User: The target is a DUF306 domain-containing protein from Prevotellaceae: MKNLSLIIASALAICSCSTPKTIGQATDLNGEWDIVEVNGKVVDTTKTEARPFIGFETSKNNVYGCAGCNNITGTMKLNTSRQTLDLSQVGATMMLCHDMTTEQSVLDALGHVKGYKATGEGRVDLTDNSGKTVLSLQKAK

The starting design is an 80-residue minibinder: MIEIEEIKIENGKITKIRLKFESLEQRLDFTLNPNGTLSAEGFVILSDKNGMLFFKYLQKNPKKIYKKIYEKYKDKIEKL

Structure prediction before any mutation:
Amino acid sequence: MKNLSLIIASALAICSCSTPKTIGQATDLNGEWDIVEVNGKVVDTTKTEARPFIGFETSKNNVYGCAGCNNITGTMKLNTSRQTLDLSQVGATMMLCHDMTTEQSVLDALGHVKGYKATGEGRVDLTDNSGKTVLSLQKAK
Amino acid sequence: MIEIEEIKIENGKITKIRLKFESLEQRLDFTLNPNGTLSAEGFVILSDKNGMLFFKYLQKNPKKIYKKIYEKYKDKIEKL
């Protein structure tokens, strides 16, 4: 009986994950996503060893990808009705590459992720505990 | 804050270095490549605060870490 809970029934400005095809189109996280911004800064893929991306296998709660140099892998805790996402048990390899700047930002941002929200067609933001966007994703293709 | 816990020397060359950082729980093995660069092998969980501090330190200082290791142990290498 939460006093802001009745908002969901009308398909409105509050983007809880409970409404089908809401404003901004509810996004299925499943699949691979390019990491295009970190804390509002555009990723320059010409300077990373590999393309930064994150993949979600939502049926198994698996996470995989690349932070720019190192691979990431692990399990997630995903709640689609609350749009919460916990990546704290994801890990990374510890290779040392020539340019680690983008990767440092990506790994740091991944450690703060607590939620997600759709922000446009094929776009998802990963958010921290305060709702601030720490990573912006674009569906890979 | 970084301590060298173990060094393996083969044929007069360092082939593995194990580092210890503050918590004693994080280990990272370095392999010295034939071209003089270091490869690191290790894995860190994003919620491991000490492991992430260690990894951040490595990411900021990769050449300094290699130089510090080499300078500390070069006399043992040359004497073998």

How does it sit?

Reply: All the structures and binding outcomes here are computer predictions, not measurements. A binder loop runs alongside target residues 88 to 94, pairing backbone to backbone through Gly42, Val44, Leu46 and Ser47. The binder's helix covers the target's Met94, Leu96, Met100 and Leu107, and its Lys56 forms a salt bridge with target Asp108.

User: What does L28M/F54Q/L58F do to the binder?

Reply: It ranks lower than the starting design. Strand residue Leu28 and helix residue Phe54 originally touch target Met94, while Leu58 meets target Leu96. Polar glutamine may weaken this greasy patch, but the mutant has no reliable pose to check.

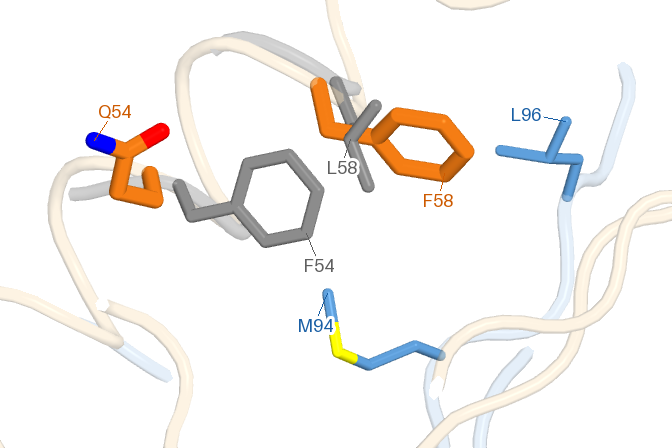
L58F and F54Q near Met94 and Leu96, with old side chains gray, new ones orange and target residues blue. Throughout, dashed lines are the polar contacts of just the one model drawn; only those that persist from model to model count as bonds in the text.

User: And A40L/F55L/Q59A?

Reply: This also ranks lower. In the starting design, loop residue Ala40 touches target Leu96, Phe55 bridges target Met94 and Leu107, and Gln59 meets target Met100 and Gln104. Shrinking the two helix residues could sacrifice packing, though the mutant's placement is uncertain.

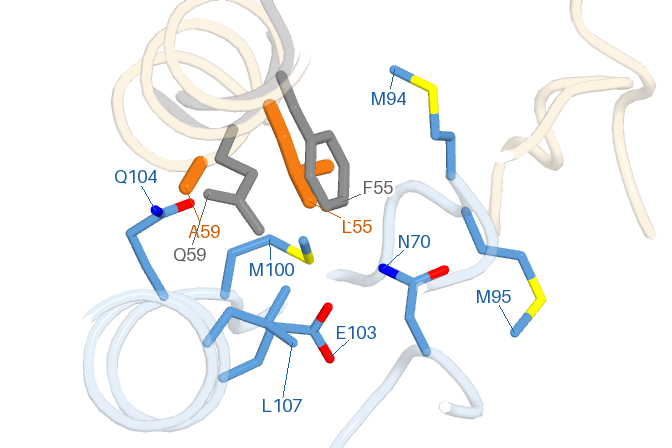
F55L and Q59A near target Met94, Met100, Gln104 and Leu107.

User: What about F43D/L46M/F55W?

Reply: It ranks far lower. Phe43 normally covers target Thr73 and residues 91 to 93, while Leu46 nestles among target Val90, Leu107, Leu110 and Gly111. Burying an aspartate or accommodating a bulky tryptophan could be costly, but no dependable pose emerges.

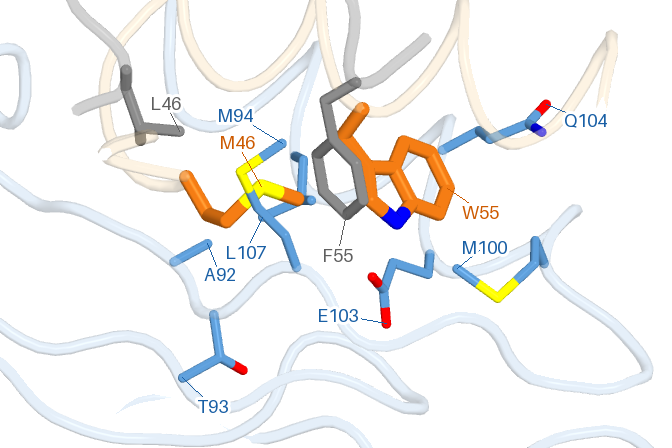
L46M and F55W, overlaid on the earlier design's pose, near target Met94 and Leu107.

User: How does S47R fare?

Reply: Its rank is essentially unchanged, so the starting design remains the current lead. Arginine keeps the loop's backbone pairing with target Ser88 and trades serine's other hydrogen bonds for packing against target Gln89. The backbone may matter more than the side chain here.

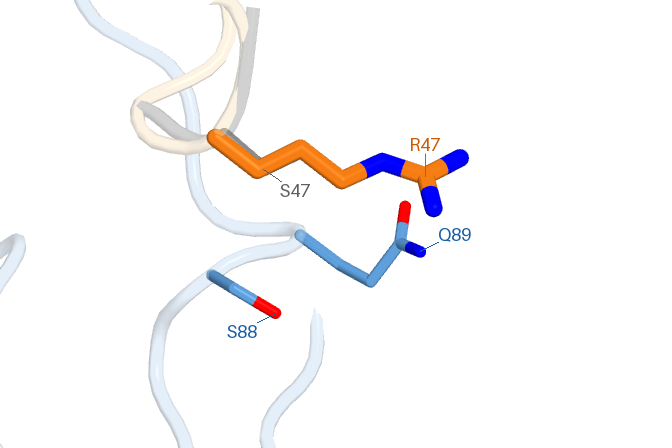
S47R beside target Ser88 and Gln89.

User: And I45S/K64E?

Reply: The pair ranks higher and becomes the current lead. Ile45 rested on target Gln89, whereas serine hydrogen-bonds to the backbone of target Ser88. Position 64, on the helix, has no steady contact either way. Backbone pairing also shifts: binder Ala40 replaces Gly42 opposite target Met94, and binder Leu38 pairs with target Leu96. That extension may help, though neither mutation can be credited alone.

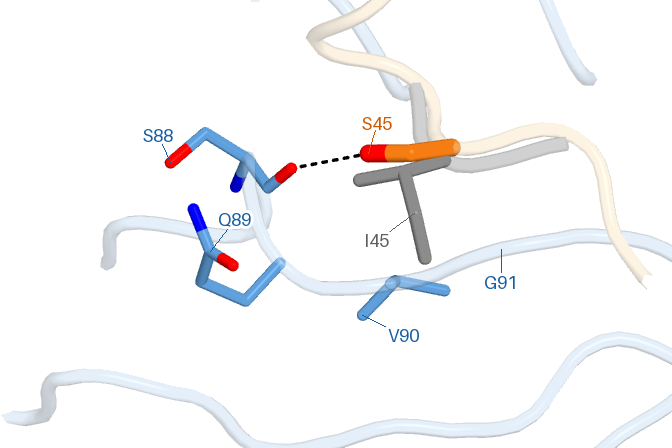
I45S beside target Ser88 and Gln89.

User: What happens with F43I?

Reply: It ranks higher and is carried forward. Isoleucine touches the same target residues, Thr73, Gly91, Ala92 and Thr93, and binder Ser39 gains contact with target Met95. Beta-branched side chains favor an extended backbone, which may suit this strand-like pairing.

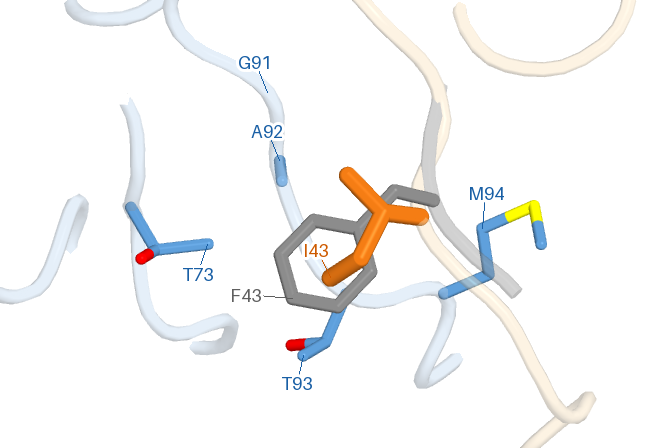
F43I against target Thr73, Gly91, Ala92 and Thr93.

User: How about L28A/S45F/M52F?

Reply: That mutant ranks far below the current lead. Phe45 packs against target Gln89 and Val90, and helix residue Phe52 against target Leu107, where their predecessors only grazed. However, Ala28 nearly loses target Met94, and binder Leu46 leaves target Leu107. A cavity left by shortening Leu28 is one possible explanation.

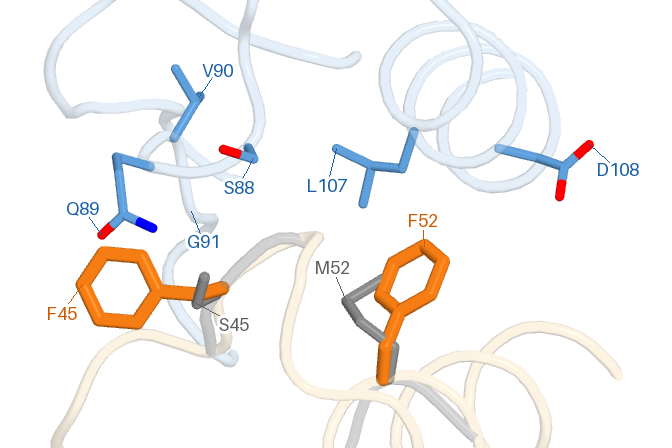
S45F and M52F near target Gln89, Val90 and Leu107.

User: And S45F/Q59M/P62L?

Reply: This combination ranks higher and takes over as the current lead. Phe45 again covers target Gln89 and Val90. Met59 keeps target Met100 and Gln104, exchanging a hydrogen bond with target Glu103 for packing. Leu62 loses proline's contact with target His98 but keeps Leu96, which binder Phe30, Phe55 and Leu58 now also touch as Ile65 and Tyr66 let go. Better hydrophobic enclosure may explain the gain.

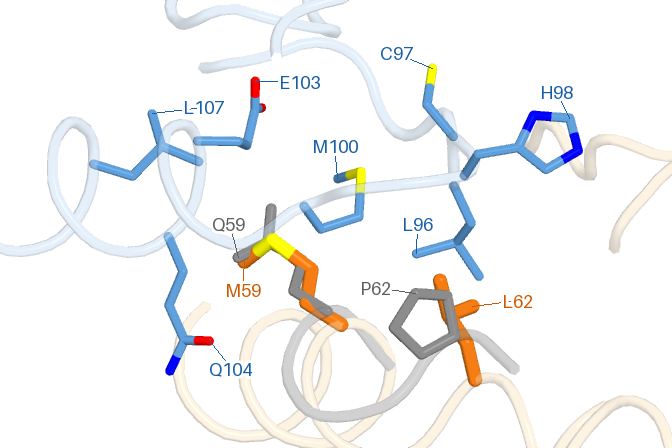
Q59M and P62L near target Leu96, Met100, Glu103 and Gln104.

User: What does F55E do?

Reply: It ranks lower. Phe55 lies against target Met94, Leu96 and Leu107, while glutamate only skims the area. A charged side chain probably makes a poor substitute for a ring among these nonpolar neighbors.

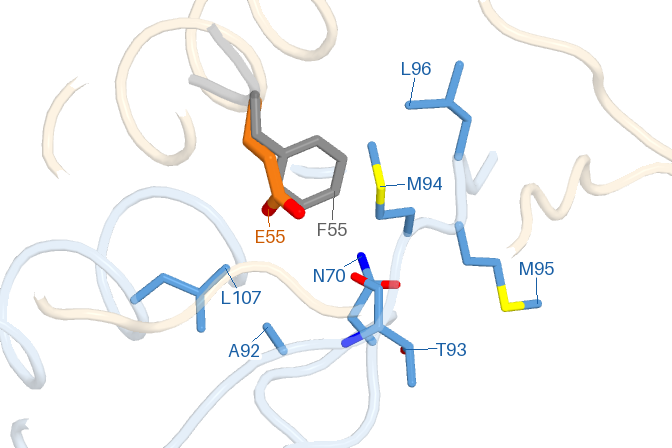
F55E near target Met94, Leu96 and Leu107.

User: And I9V/T37S/F45S?

Reply: The mutant ranks lower. Strand position 9 has no steady target contact, and Ser37, on another strand, gains packing with target Met95 and Cys97. Ser45 gives up phenylalanine's cover of target Gln89 and Val90, a plausible but unisolated cause.

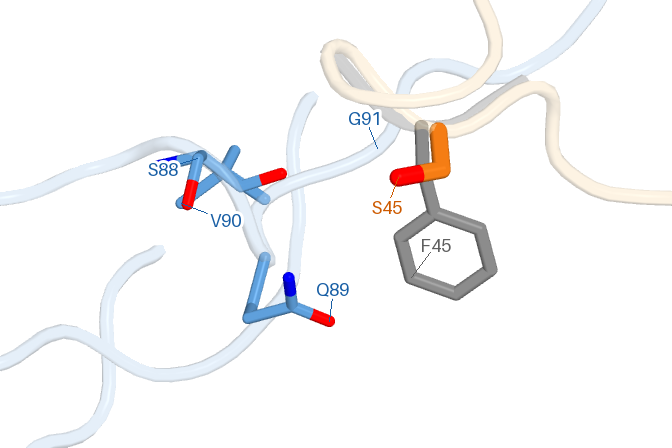
F45S beside target Gln89 and Val90.

User: How does I43F/K60S/K76E compare?

Reply: It ranks below the current lead. Phe43 lacks isoleucine's contact with target Thr93, and binder Val44 loses packing with target Ala92. On the helix, Ser60 hydrogen-bonds to target Gln104, which lysine merely touched, and position 76 makes no steady contact. The result fits the earlier preference for Ile43.

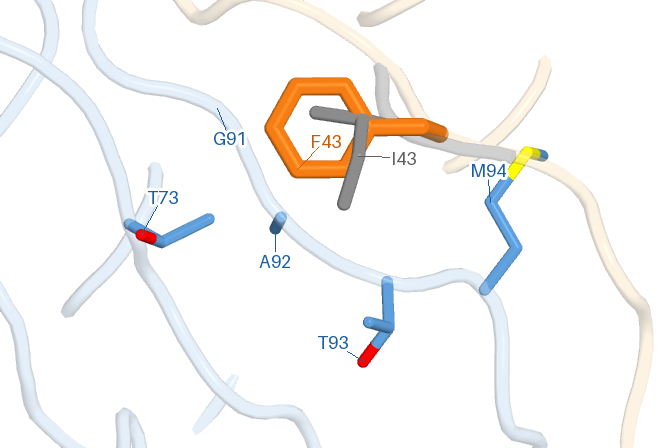
I43F near target Thr73, Gly91, Ala92 and Thr93.

User: What about K56Q/L58Y?

Reply: Together they rank far lower. Gln56 loses the salt bridge and packing with target Asp108. Tyr58 still meets target Leu96, but brings bulk and a hydroxyl into a hydrophobic cluster. Either change could be responsible.

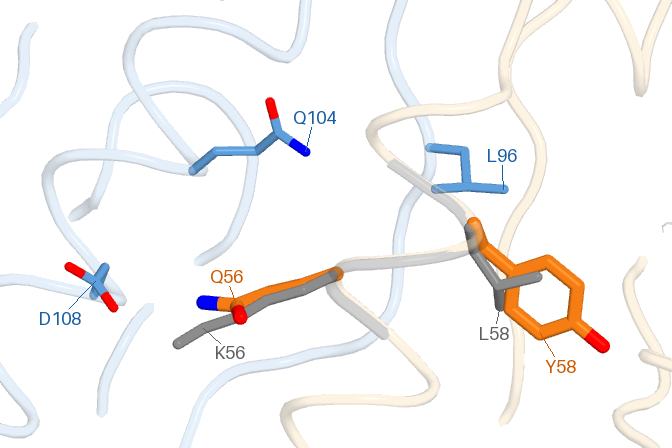
K56Q and L58Y near target Asp108 and Leu96.

User: And S23E/M52F/K56L?

Reply: This one ranks higher and becomes the current lead. Loop position 23 has no steady contact, and Phe52 touches target Leu107 as methionine did. Leu56 packs against target Asp108 without a salt bridge, so that bond is dispensable in this combination. Binder Met59 gains target Leu107, Thr37 gains target His98, and Ser47 again hydrogen-bonds to target Gln89. Closer packing overall may account for the result.

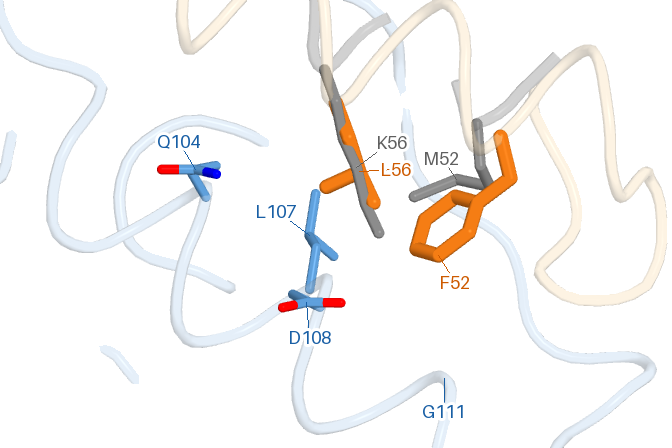
K56L and M52F near target Asp108 and Leu107.

User: How does F45L/L46Y/L58F do?

Reply: It ranks far lower. In the current lead, Phe45 covers target residues 89 to 91, Leu46 fits among target Leu87, Val90, Leu110 and Gly111, and Leu58 touches target Leu96. The new rings may crowd these sites, but the pose is too uncertain to tell.

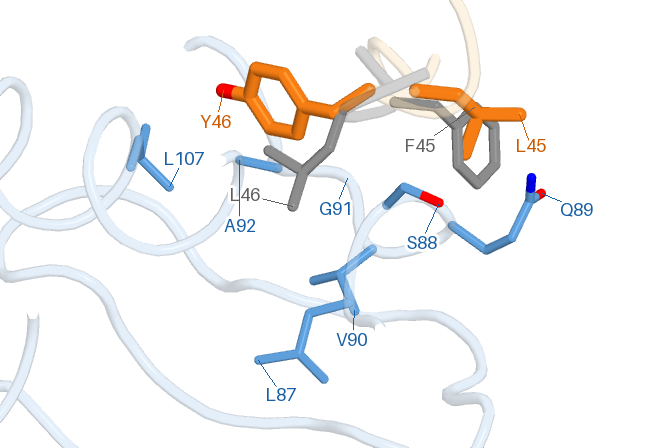
L46Y and F45L near target Leu87, Gln89 and Val90.

User: What about G36A/F52W/F55I?

Reply: The mutant ranks far lower. Strand position 36 still only brushes target His98. Trp52 keeps target Leu107 and adds Ala92, but Ile55 holds only target Met94, losing Leu96. Binder Thr37 and Phe45 also shed contacts, suggesting that the redistributed bulk unsettles the fit.

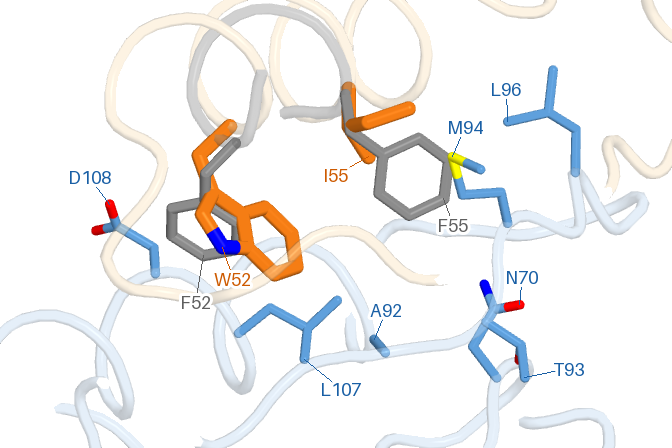
F55I and F52W near target Ala92, Met94, Leu96 and Leu107.

User: And I43F/F52E?

Reply: This pair ranks far below the current lead. Phe43 swaps target Thr93 for Thr73, and Glu52 loses target Leu107, although binder Leu46 and Phe55 pick it up. Losing Ile43 probably contributes, and glutamate may be repelled by the target's nearby Asp108.

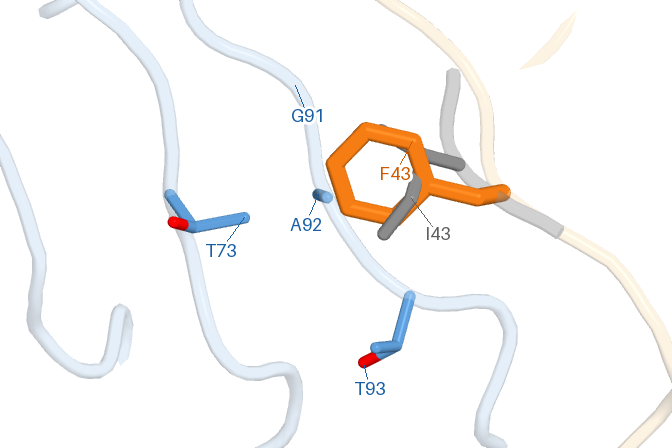
I43F near target Thr73, Gly91, Ala92 and Thr93.

User: What comes of F45N/L46F/F55Y?

Reply: It ranks lower. Asn45 keeps only target Gln89, while Phe46 trades target Gly111 for Gly91 and Leu107. Tyr55 retains its packing and adds hydrogen bonds to target Asn70 and the backbone of Thr93 and Met95. Those bonds may not repay the cost of burying a hydroxyl or uncovering the surface beneath position 45.

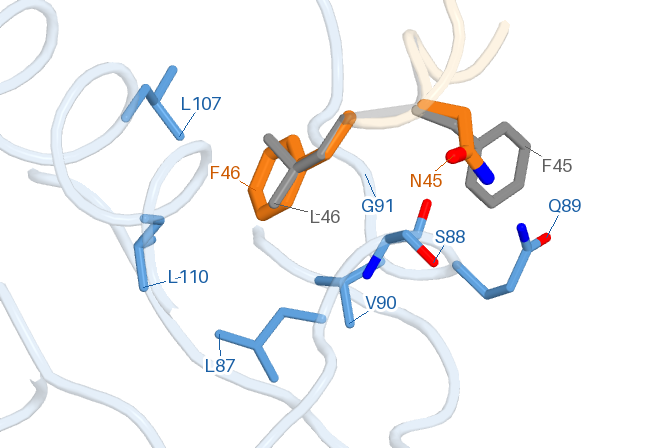
L46F and F45N near target Leu87, Gln89, Val90 and Leu110.

User: And F45M/L46I/L58F?

Reply: It ranks far lower. Met45 keeps phenylalanine's contacts, Ile46 exchanges target Leu87 for Ser88, and Phe58 loses target Leu96. Binder Ser47 also drops its hydrogen bond to target Gln89. Shape seems to matter at 46 and 58, since both remain hydrophobic, but their effects cannot be separated.

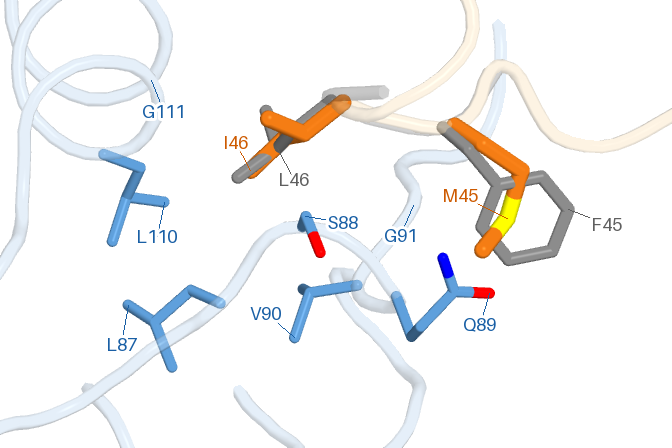
L46I and F45M near target Leu87, Ser88, Gln89 and Val90.

User: Which design is best overall?

Reply: The current lead, which ranks far higher than the start and has a confidently predicted interface. It carries S23E/F43I/I45F/M52F/K56L/Q59M/P62L/K64E.

Its sequence is: MIEIEEIKIENGKITKIRLKFEELEQRLDFTLNPNGTLSAEGIVFLSDKNGFLFFLYLMKNLKEIYKKIYEKYKDKIEKL

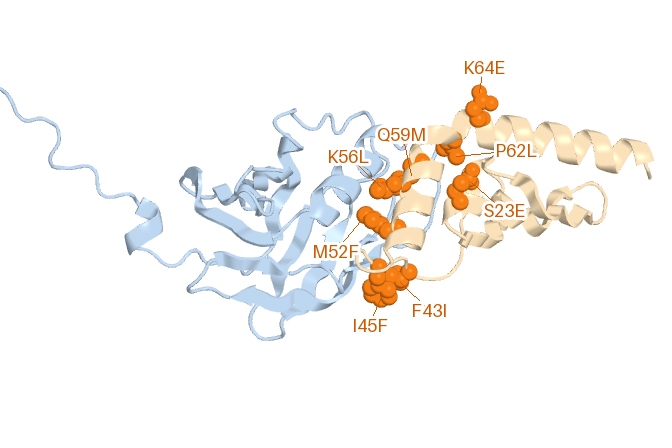
The final complex, with the target pale blue, the binder pale orange and side chains that differ from the start as orange spheres.

User: What does this target want from a binder?

Reply: The predictions favor backbone pairing along target residues 88 to 96, through binder positions 38, 40, 44, 46 and 47, supported by well-fitted hydrophobic side chains. In the loop, they favor beta-branched Ile43, aromatic Phe45 and Leu46 tucked toward target Val90 and Leu110. Position 47 accepts serine or arginine.

Around target Met94 and Leu96, they favor Phe55 alongside Leu28, Leu58 and Leu62. Against the target's helix, nonpolar Phe52, Leu56 and Met59 work in combination. The clearest evidence is for isoleucine over phenylalanine at 43 and phenylalanine over glutamate at 55, since those mutations are isolated.

The predictions argue against negative charge at 55. More tentatively, they also argue against it at 43 and 52, and against shortening Leu28, replacing Leu46 or putting an aromatic ring at 58.